Nanobody edits against a YCII-related domain-containing protein

The target is a YCII-related domain-containing protein from the Terrabacteria group: MQFQRLSVVRLMTPDPRPPDGPDDDRIQAEHLAYLASLRDRGLIALNGPVRGGDTPGLRGLTVYTVDADEARALATADPAVRAGWFEVTVDTWWVPSVPVTLGDRADIDVG

The starting binder is a nanobody, numbered sequentially along its chain: QVQLVESGGGLVQPGGSLRLSCAASGFPITSLIMSWVRQAPGEGFEWVSSIYLDGFTADGDSAKGRFTTSRDDAKNTLYLQMSNLQPEDTGVYYCATRKAGSTSGVYTSWGQGTQVTVSS

Backbone model:
């Protein structure tokens, strides 16, 4: 069986949680634009926010198409990480080299 | 056909600077992801930096704040400007290519490397 090795980055809220600030809307916009730019470069296979669940502080997952050291560098350059909103963890994920299907769940429009 | 030739290595004292060059031929340098990778004696390869098709760069921890990766599209040449070099930066520095969107960091072509030695 053949595998691809991808890098899984988790965006974790620090403990204690940083306070809300006057730049939050700007930092959020820069964060989303940065992730979009990485996706446009082919550096992200899949990403999204995490809402609710068993892992305290987990706020996002990003699957990178590069090895862990490069993924960590790209993740730590994220404006939200630089602003202290998130700390990152990086794991190498061994995925079978088969087609990926995300299923047919209904879309959710969050604005 | 694809060919990468590194140059600019040498012996420097701690705190010194070097500029490495990687002359590419057989492809436009803007068509592939270009990376600097180094190997210290007796160790495995360490990713130093990458430059992506649009000129965006990513730096490894060893390079951050000290090394700058750039390219000259007209000369088809990749550069690594190194400053404040330390003995732990000693090793052979390679430039390497991979296709955009390629997973697992598989490099398709490598140069022969250029030796950097930092010693008092």
């Amino acid at each position: 069986m053949q595998f691809q090795r991808l890098s899984v980055v988790r965006l974790m809220t620090p403990d204690p949680r940083p306070p809300d600030g006057p730049d939050d809307d700007r930092i959020q916009a820069e964060h989303l634009a940065y992730l979009a730019s990485l996706r446009d470069r082919g550096l992200i296979a899949l990403n999204g926010p995490v809402r609710g669940g068993d892992t305290p502080g987990l706020r996002g997952l990003t699957v990178y198409t590069v090895d862990a050291d490069e993924a960590r560098a790209l993740a730590t350059a994220d404006p939200a990480v630089r602003a202290g909103w998130f700390e990152v963890t990086v794991d190498t994920w061994w995925v079978p080299s088969v087609p990926v299907t995300l299923g047919d769940r209904a879309d959710i429009d969050v604005g | 056909q694809v060919q990468l030739v590194e140059s600019g290595g040498g012996l420097v004292q701690p705190g010194g600077s070097l500029r490495l060059s990687c002359a590419a031929s057989g492809f436009p340098i803007t068509s592939l992801i270009m990376s600097w990778v180094r190997q210290a004696p007796g160790e495995g390869f360490e990713w130093v930096s990458s430059i992506y098709l649009d000129g965006f760069t990513a730096d490894g921890d060893s390079a951050k704040g000290r090394f700058t990766t750039s390219r000259d599209d007209a000369k088809n040449t990749l550069y690594l400007q190194m400053s404040n070099l330390q003995p732990e930066d000693t090793g052979v520095y390679y430039c390497a290519t991979r296709k955009a969107g390629s997973t697992s960091g598989v490099y398709t072509s490598w140069g022969q490397g250029t030796q950097v030695t930092v010693s008092s």

All structures are computer models, and every effect on binding is predicted from them rather than measured.

1. Problem: Is predicted binding lower or higher after the binder edits Ser50Thr and Tyr52Lys? Solution: Much lower. In the starting design, both CDR2 residues hydrogen-bond to the target's helical Glu70, and Tyr52 also packs against target Leu43. The variant has no reliable docking position, and the two effects cannot be separated. The starting design remains the best design so far, on which the next edits are made.

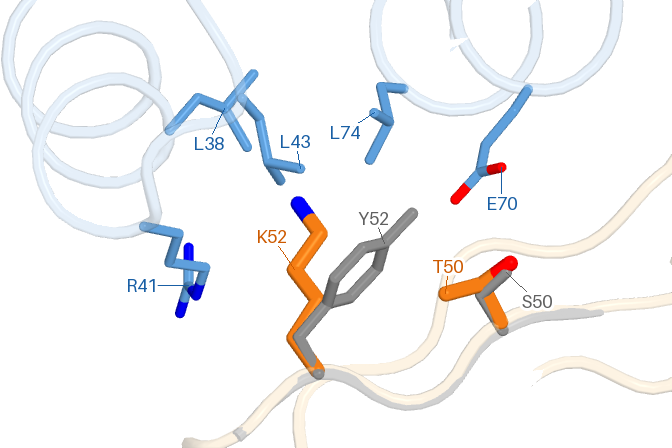
Ser50Thr and Tyr52Lys, overlaid on the earlier pose near Leu43 and Glu70, with old side chains gray, new ones orange and target residues blue. These views use one predicted model apiece and draw its polar contacts as dashes; some don't hold up in repeat predictions, and the text doesn't count them.

2. Problem: Is predicted binding preserved in the Phe56Val variant? Solution: No, it is reduced. Phe56 in CDR2 lies against target Arg41 and Leu74, whereas valine reaches only Arg41. Binder Tyr52 picks up both residues and Gly101 gains a backbone hydrogen bond to target Gly42, but these apparently cannot replace the broad ring. Phe56 stays.

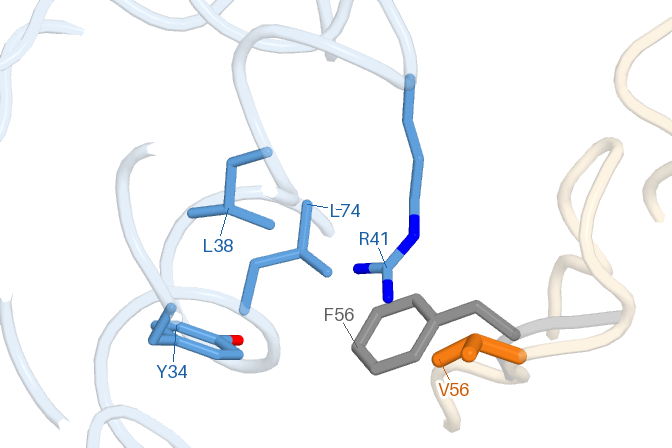
Phe56Val beside target Arg41 and Leu74.

3. Problem: Is the Tyr52Phe variant predicted to bind less well than the best design so far? Solution: Yes, far less well, and the model finds no convincing pose. Phenylalanine keeps the ring that meets target Leu43 and lacks only the hydroxyl, so the hydrogen bond to target Glu70 is probably crucial. Tyr52 stays.

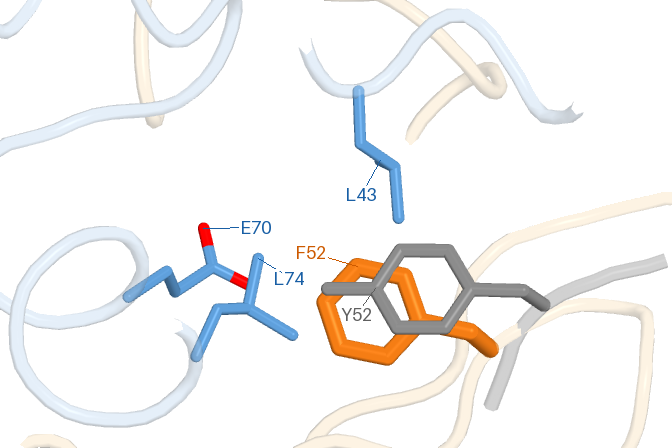
Tyr52Phe beside target Leu43 and Glu70.

4. Problem: Is computed binding lower or higher after Ala58Val, Ala100Pro and Thr103Arg? Solution: Neither; essentially the same. Val58 in CDR2 adds target Ala73 to alanine's contact with Leu74. In CDR3, position 100 makes no lasting contact either way, while Arg103 merely rests against target Gln4, giving up threonine's hydrogen bond there and its packing with Leu6 and Thr65. Binder Asp54 also stops packing against Arg41. Gains and losses may cancel, and no edit is kept.

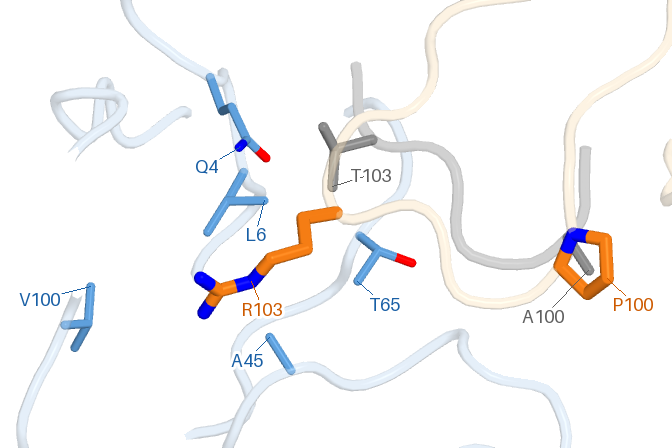
Thr103Arg and Ala100Pro, with target Gln4, Leu6 and Thr65.

5. Problem: Is binding expected to survive Phe56Ala and Ala58Leu? Solution: No, it is greatly reduced, with no dependable pose. Both original residues touch target Leu74, and Phe56 also covers Arg41. Extra bulk at 58 evidently does not make up for the missing ring and may itself crowd the helix. Both edits are dropped.

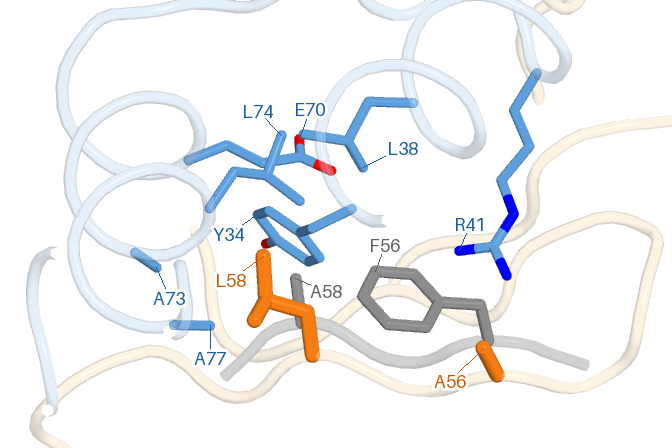
Phe56Ala and Ala58Leu near target Arg41, Ala73 and Leu74.

6. Problem: Is the Ser50Asp, Phe56Ile variant modelled to bind less well than the best design so far? Solution: Yes, much less well, and its placement is uncertain. Aspartate puts a negative charge where serine hydrogen-bonds to the negative target Glu70, and isoleucine removes the flat face against Arg41. Either could be responsible, and neither is kept.

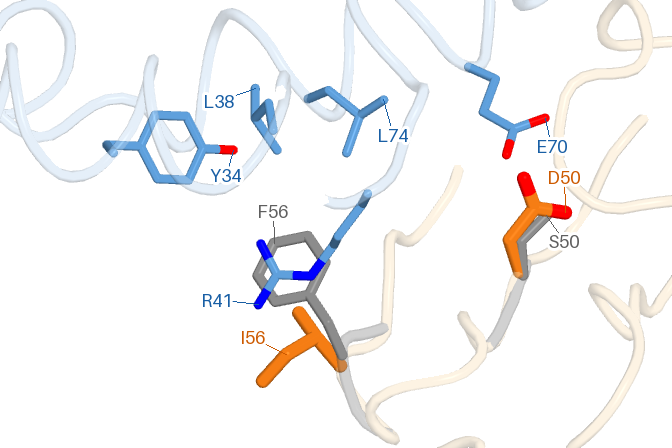
Ser50Asp and Phe56Ile, overlaid on the earlier pose near target Arg41, Glu70 and Leu74.

7. Problem: Is predicted binding lower or higher after Tyr52Thr, Asp59Met and Ser104Gln? Solution: Much lower, without a settled pose. Binder Asp59 only grazes target Ala73, and Ser104 only brushes Gln4, Arg5, Thr65 and Asp67. Losing Tyr52's contacts with Leu43 and Glu70 is the likeliest cause, given variant 3. All three edits are discarded.

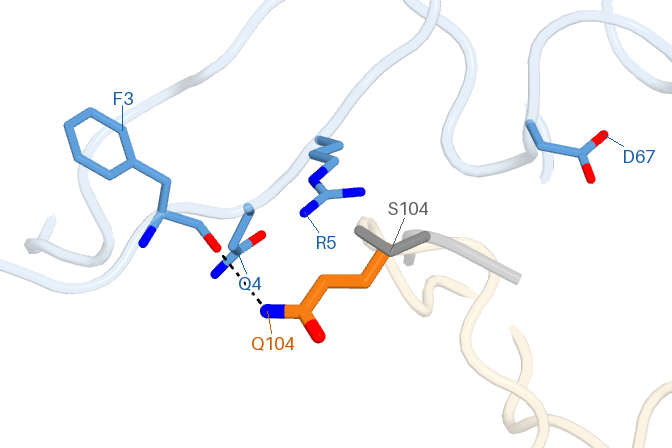
Ser104Gln near target Gln4, Arg5 and Asp67.

8. Problem: Is computed binding preserved with Phe56Ile, Asp59Asn and Thr103Gly? Solution: No, it falls sharply, and the binder cannot be placed reliably. Asp59 has little contact to lose, but the other edits remove the ring against target Arg41 and Leu74 and the side chain bonded to Gln4. Weakening both patches may be too much, so the starting design stands.

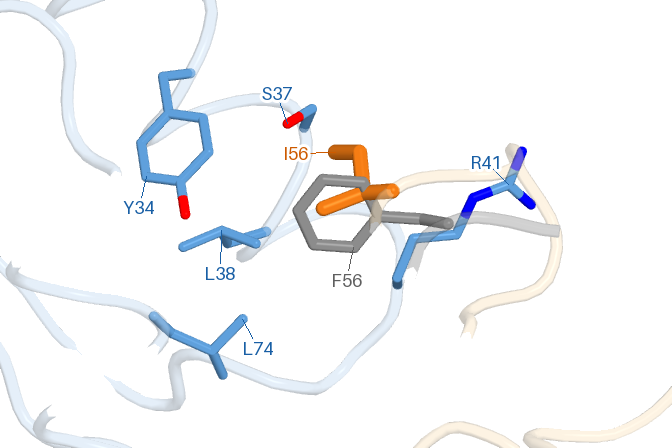
Phe56Ile near target Tyr34, Arg41 and Leu74.

9. Problem: Is the Phe56Tyr, Ser104Asp variant expected to bind less well than the best design so far? Solution: Yes, less well. Tyr56 stays against target Arg41 and gains a hydrogen bond to Tyr34 but leaves Leu74. Asp104 lightly touches target Arg5 and Asp67, and the latter might repel it. Neither edit can be blamed alone, and both are set aside.

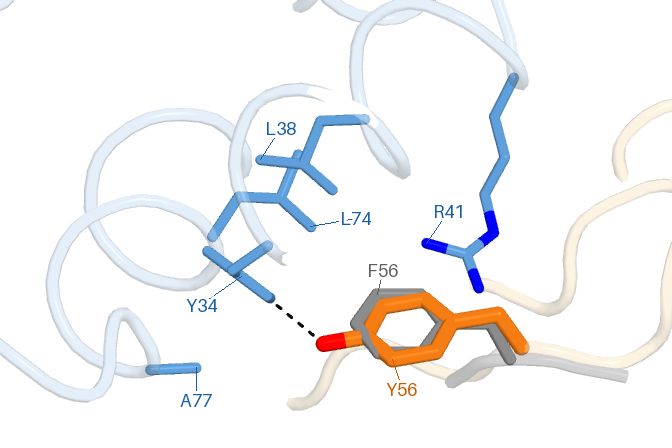
Phe56Tyr among target Tyr34, Arg41 and Leu74.

10. Problem: Is modelled binding lower or higher after Phe56Val, Asp59Ile and Thr103Ser? Solution: Lower. Ile59 only skims target Ala73, as aspartate does. Ser103 keeps the hydrogen bond to Gln4 but loses Leu6 and Thr65. Val56 again misses Leu74, while binder Tyr52 reaches it and Gly101 bonds to target Gly42. The resemblance to variant 2 suggests that Phe56Val could explain the decline. Nothing is carried forward.

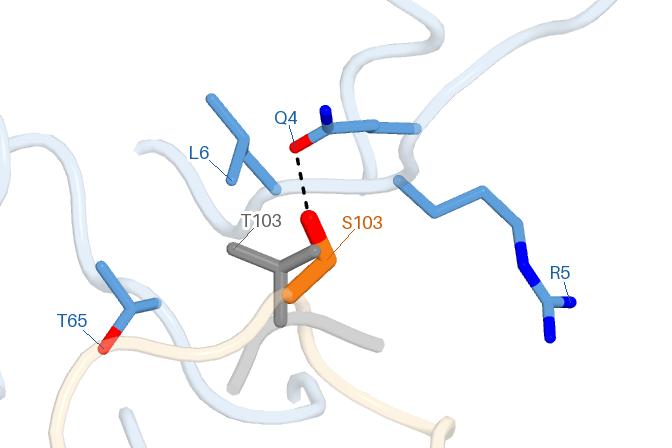
Thr103Ser beside target Gln4, Leu6 and Thr65.

11. Problem: Is predicted binding preserved with Asp54Ser, Arg98His and Ser102Ile? Solution: No, it is greatly reduced, and no trustworthy pose emerges. Binder Asp54 forms a salt bridge with target Arg41, and binder Arg98 with target Glu70, while Ser102 hardly meets Thr65. Neutral serine and short, mostly uncharged histidine probably forfeit those charge pairs. The edits are dropped.

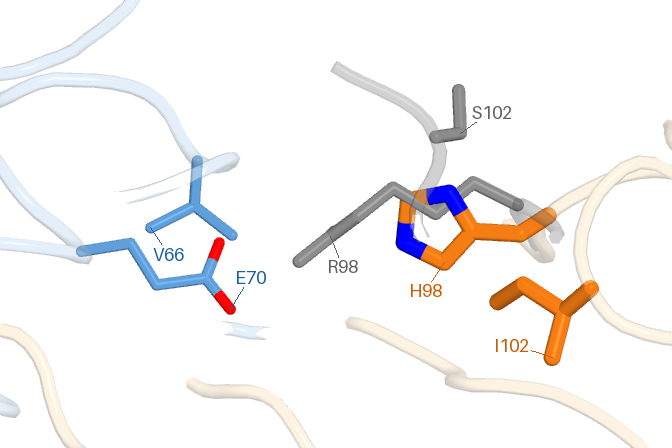
Arg98His and Ser102Ile, overlaid on the earlier pose near target Val66 and Glu70.

12. Problem: Is the Ser104Arg variant predicted to bind less well than the best design so far? Solution: Yes, less well. Serine's faint contacts with target Gln4, Arg5, Thr65 and Asp67 give way to equally faint ones with Gln2, Gln4 and Ser97. Such marginal contacts do not explain the loss. Ser104 stays.

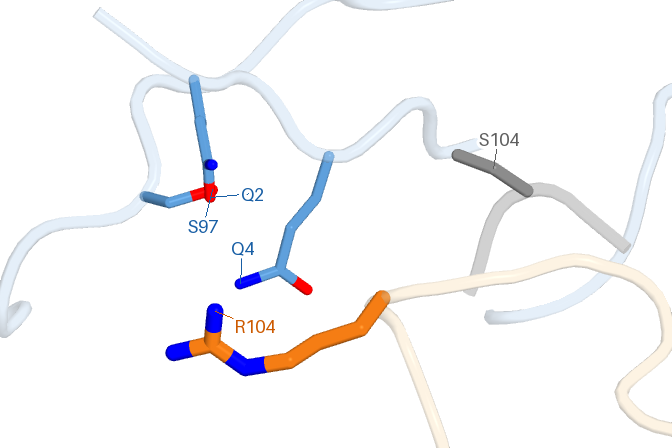
Ser104Arg near target Gln2, Gln4 and Ser97, with the old binder overlaid on the new pose.

13. Problem: Is computed binding lower or higher after Ile33Tyr and Ala100Pro? Solution: Higher. Ile33 in CDR1 has no consistent contact, but tyrosine hydrogen-bonds to the backbone of target Arg41 and packs against Leu43. Pro100, like alanine, stays off the target. The backbone of binder Gly105 gains a hydrogen bond to target Asp67, while Thr103 loses its bond to Gln4. Tyrosine's reach is a plausible cause, though proline may help by stiffening CDR3. Both edits enter the best design so far.

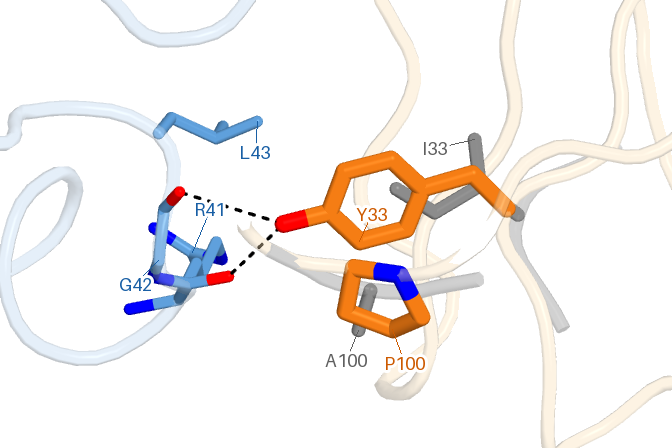
Ile33Tyr and Ala100Pro, with target Arg41, Gly42 and Leu43.

14. Problem: Is binding expected to be preserved with Asp54Glu and Thr103Trp? Solution: No, it drops steeply. Glu54 keeps the charge but loses the salt bridge and scarcely touches target Arg41, suggesting that length matters. Trp103 trades target Gln4 for Leu6 and Ala45. Binder Tyr52 gains Leu74, but Gly105 loses its bond to Asp67. The edits may share the blame, and neither is kept.

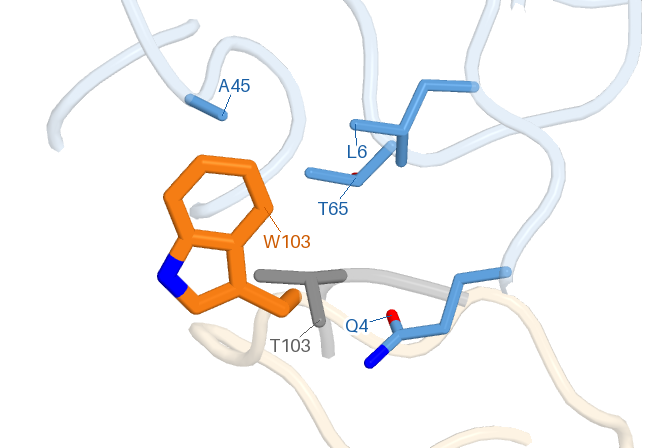
Thr103Trp near target Gln4, Leu6 and Ala45, with the old binder overlaid on the new pose.

15. Problem: Is the Phe56Gln variant modelled to bind less well than the best design so far? Solution: Yes, far less well, with no credible pose. Phe56 now nestles against target Leu38, Arg41 and Leu74, a surface that flexible, polar glutamine probably covers poorly. Phe56 stays.

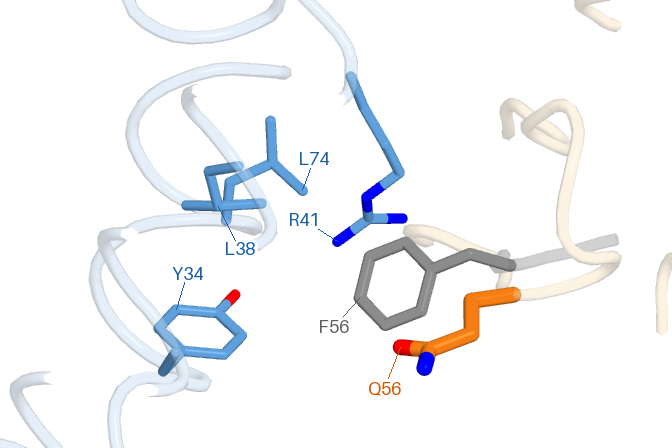
Phe56Gln among target Leu38, Arg41 and Leu74.

16. Problem: Is predicted binding lower or higher after Leu53Gln? Solution: Higher. Leu53 in CDR2 makes no regular contact, and glutamine just brushes target Arg41, while binder Phe56 loses Leu38 and Leu74. The contacts do not account for the gain, though a polar residue may suit this charged neighborhood. Gln53 joins the best design so far.

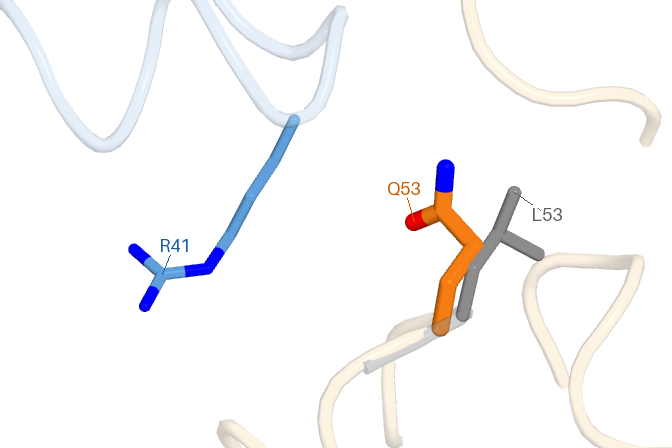
Leu53Gln beside target Arg41.

17. Problem: Is computed binding preserved in the Tyr52Gly variant? Solution: No, it is greatly reduced, and the pose is unresolved. Glycine offers neither a ring for target Leu43 nor a hydroxyl for Glu70, which likely explains the loss. Tyr52 stays.

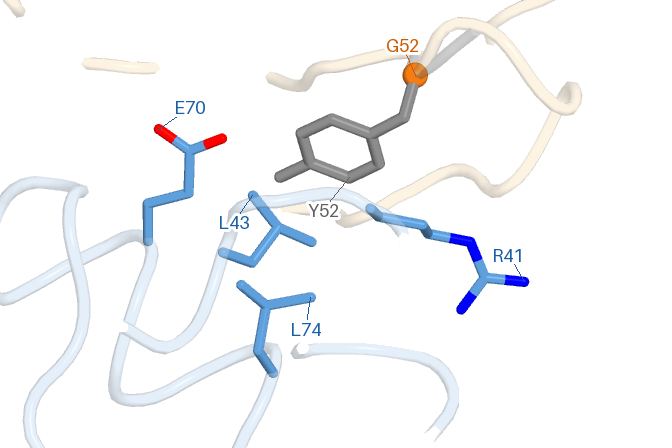
Tyr52Gly, overlaid on the earlier pose near target Leu43 and Glu70.

18. Problem: Is the Gly101Asp variant expected to bind less well than the best design so far? Solution: Yes, less well. Gly101 in CDR3 lightly touches target Gly42 and Thr65, whereas aspartate makes no lasting contact. Binder Tyr33 loses a hydrogen bond to the Gly42 backbone, although Phe56 regains Leu38 and Leu74. A side chain here may disturb the fit against the target's loop. Gly101 stays.

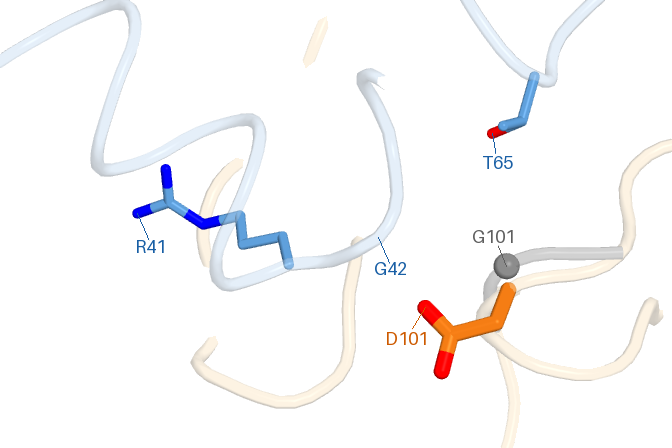
Gly101Asp near target Gly42 and Thr65.

19. Problem: Is modelled binding lower or higher after Phe56Tyr, Thr103Asn and Val106Gly? Solution: Higher. Tyr56 turns phenylalanine's packing with target Tyr34 into a hydrogen bond and still covers Arg41. Asn103 keeps threonine's packing with target Gln4 and Leu6 and restores a hydrogen bond to Gln4. Position 106 stays clear of the target, and binder Tyr52 gains Leu74. The new bonds may help, but no edit is isolated, and Phe56Tyr also appears in the poorer variant 9. All three are kept.

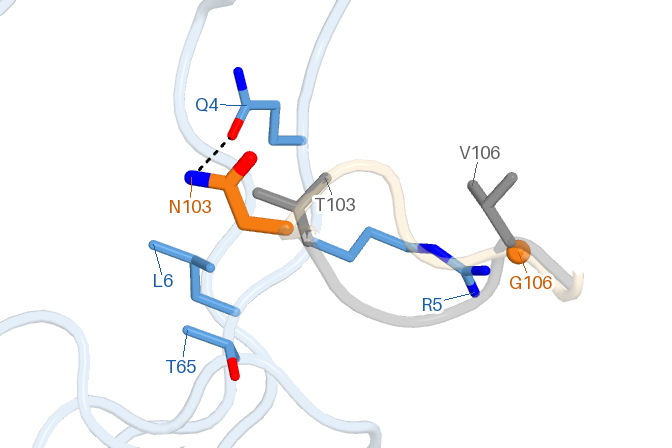
Thr103Asn and Val106Gly, with target Gln4, Arg5 and Leu6.

The best design overall carries Ile33Tyr, Leu53Gln, Phe56Tyr, Ala100Pro, Thr103Asn and Val106Gly. It has a confidently modelled interface and is predicted to bind far better than the starting design: QVQLVESGGGLVQPGGSLRLSCAASGFPITSLYMSWVRQAPGEGFEWVSSIYQDGYTADGDSAKGRFTTSRDDAKNTLYLQMSNLQPEDTGVYYCATRKPGSNSGGYTSWGQGTQVTVSS

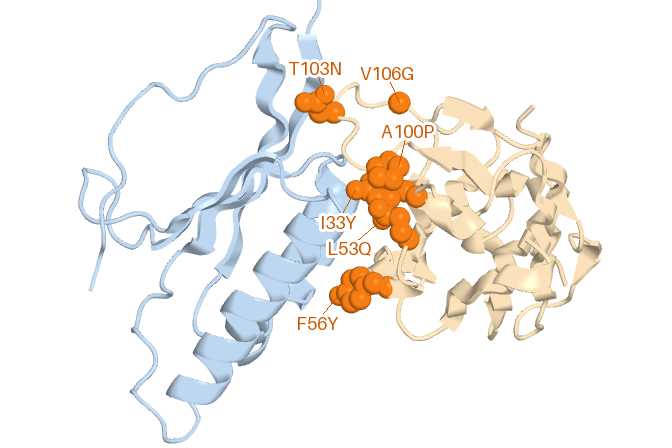
The final complex, with the target pale blue, the binder pale orange and side chains that differ from the start as orange spheres.

The predictions favor a binder that surrounds target Glu70 with hydroxyls from Ser50 and Tyr52 and a positive charge from Arg98, while framework Trp47 and Ala58 pack along the same helix. At target Arg41 and the following loop, they favor a short acid at binder position 54, an aromatic ring at 56 and a tyrosine at 33 that reaches the backbone and Leu43. Glutamine is preferred to leucine at 53, and glycine to aspartate at 101. A modest polar side chain at 103, such as asparagine, suits target Gln4 and Leu6.

The clearest things to avoid are replacing Tyr52, even with phenylalanine, and removing the ring at 56. Arginine at 104 also lowers predicted binding. Altering Ser50, Asp54 or Arg98 looks risky too, though those positions are changed only alongside others.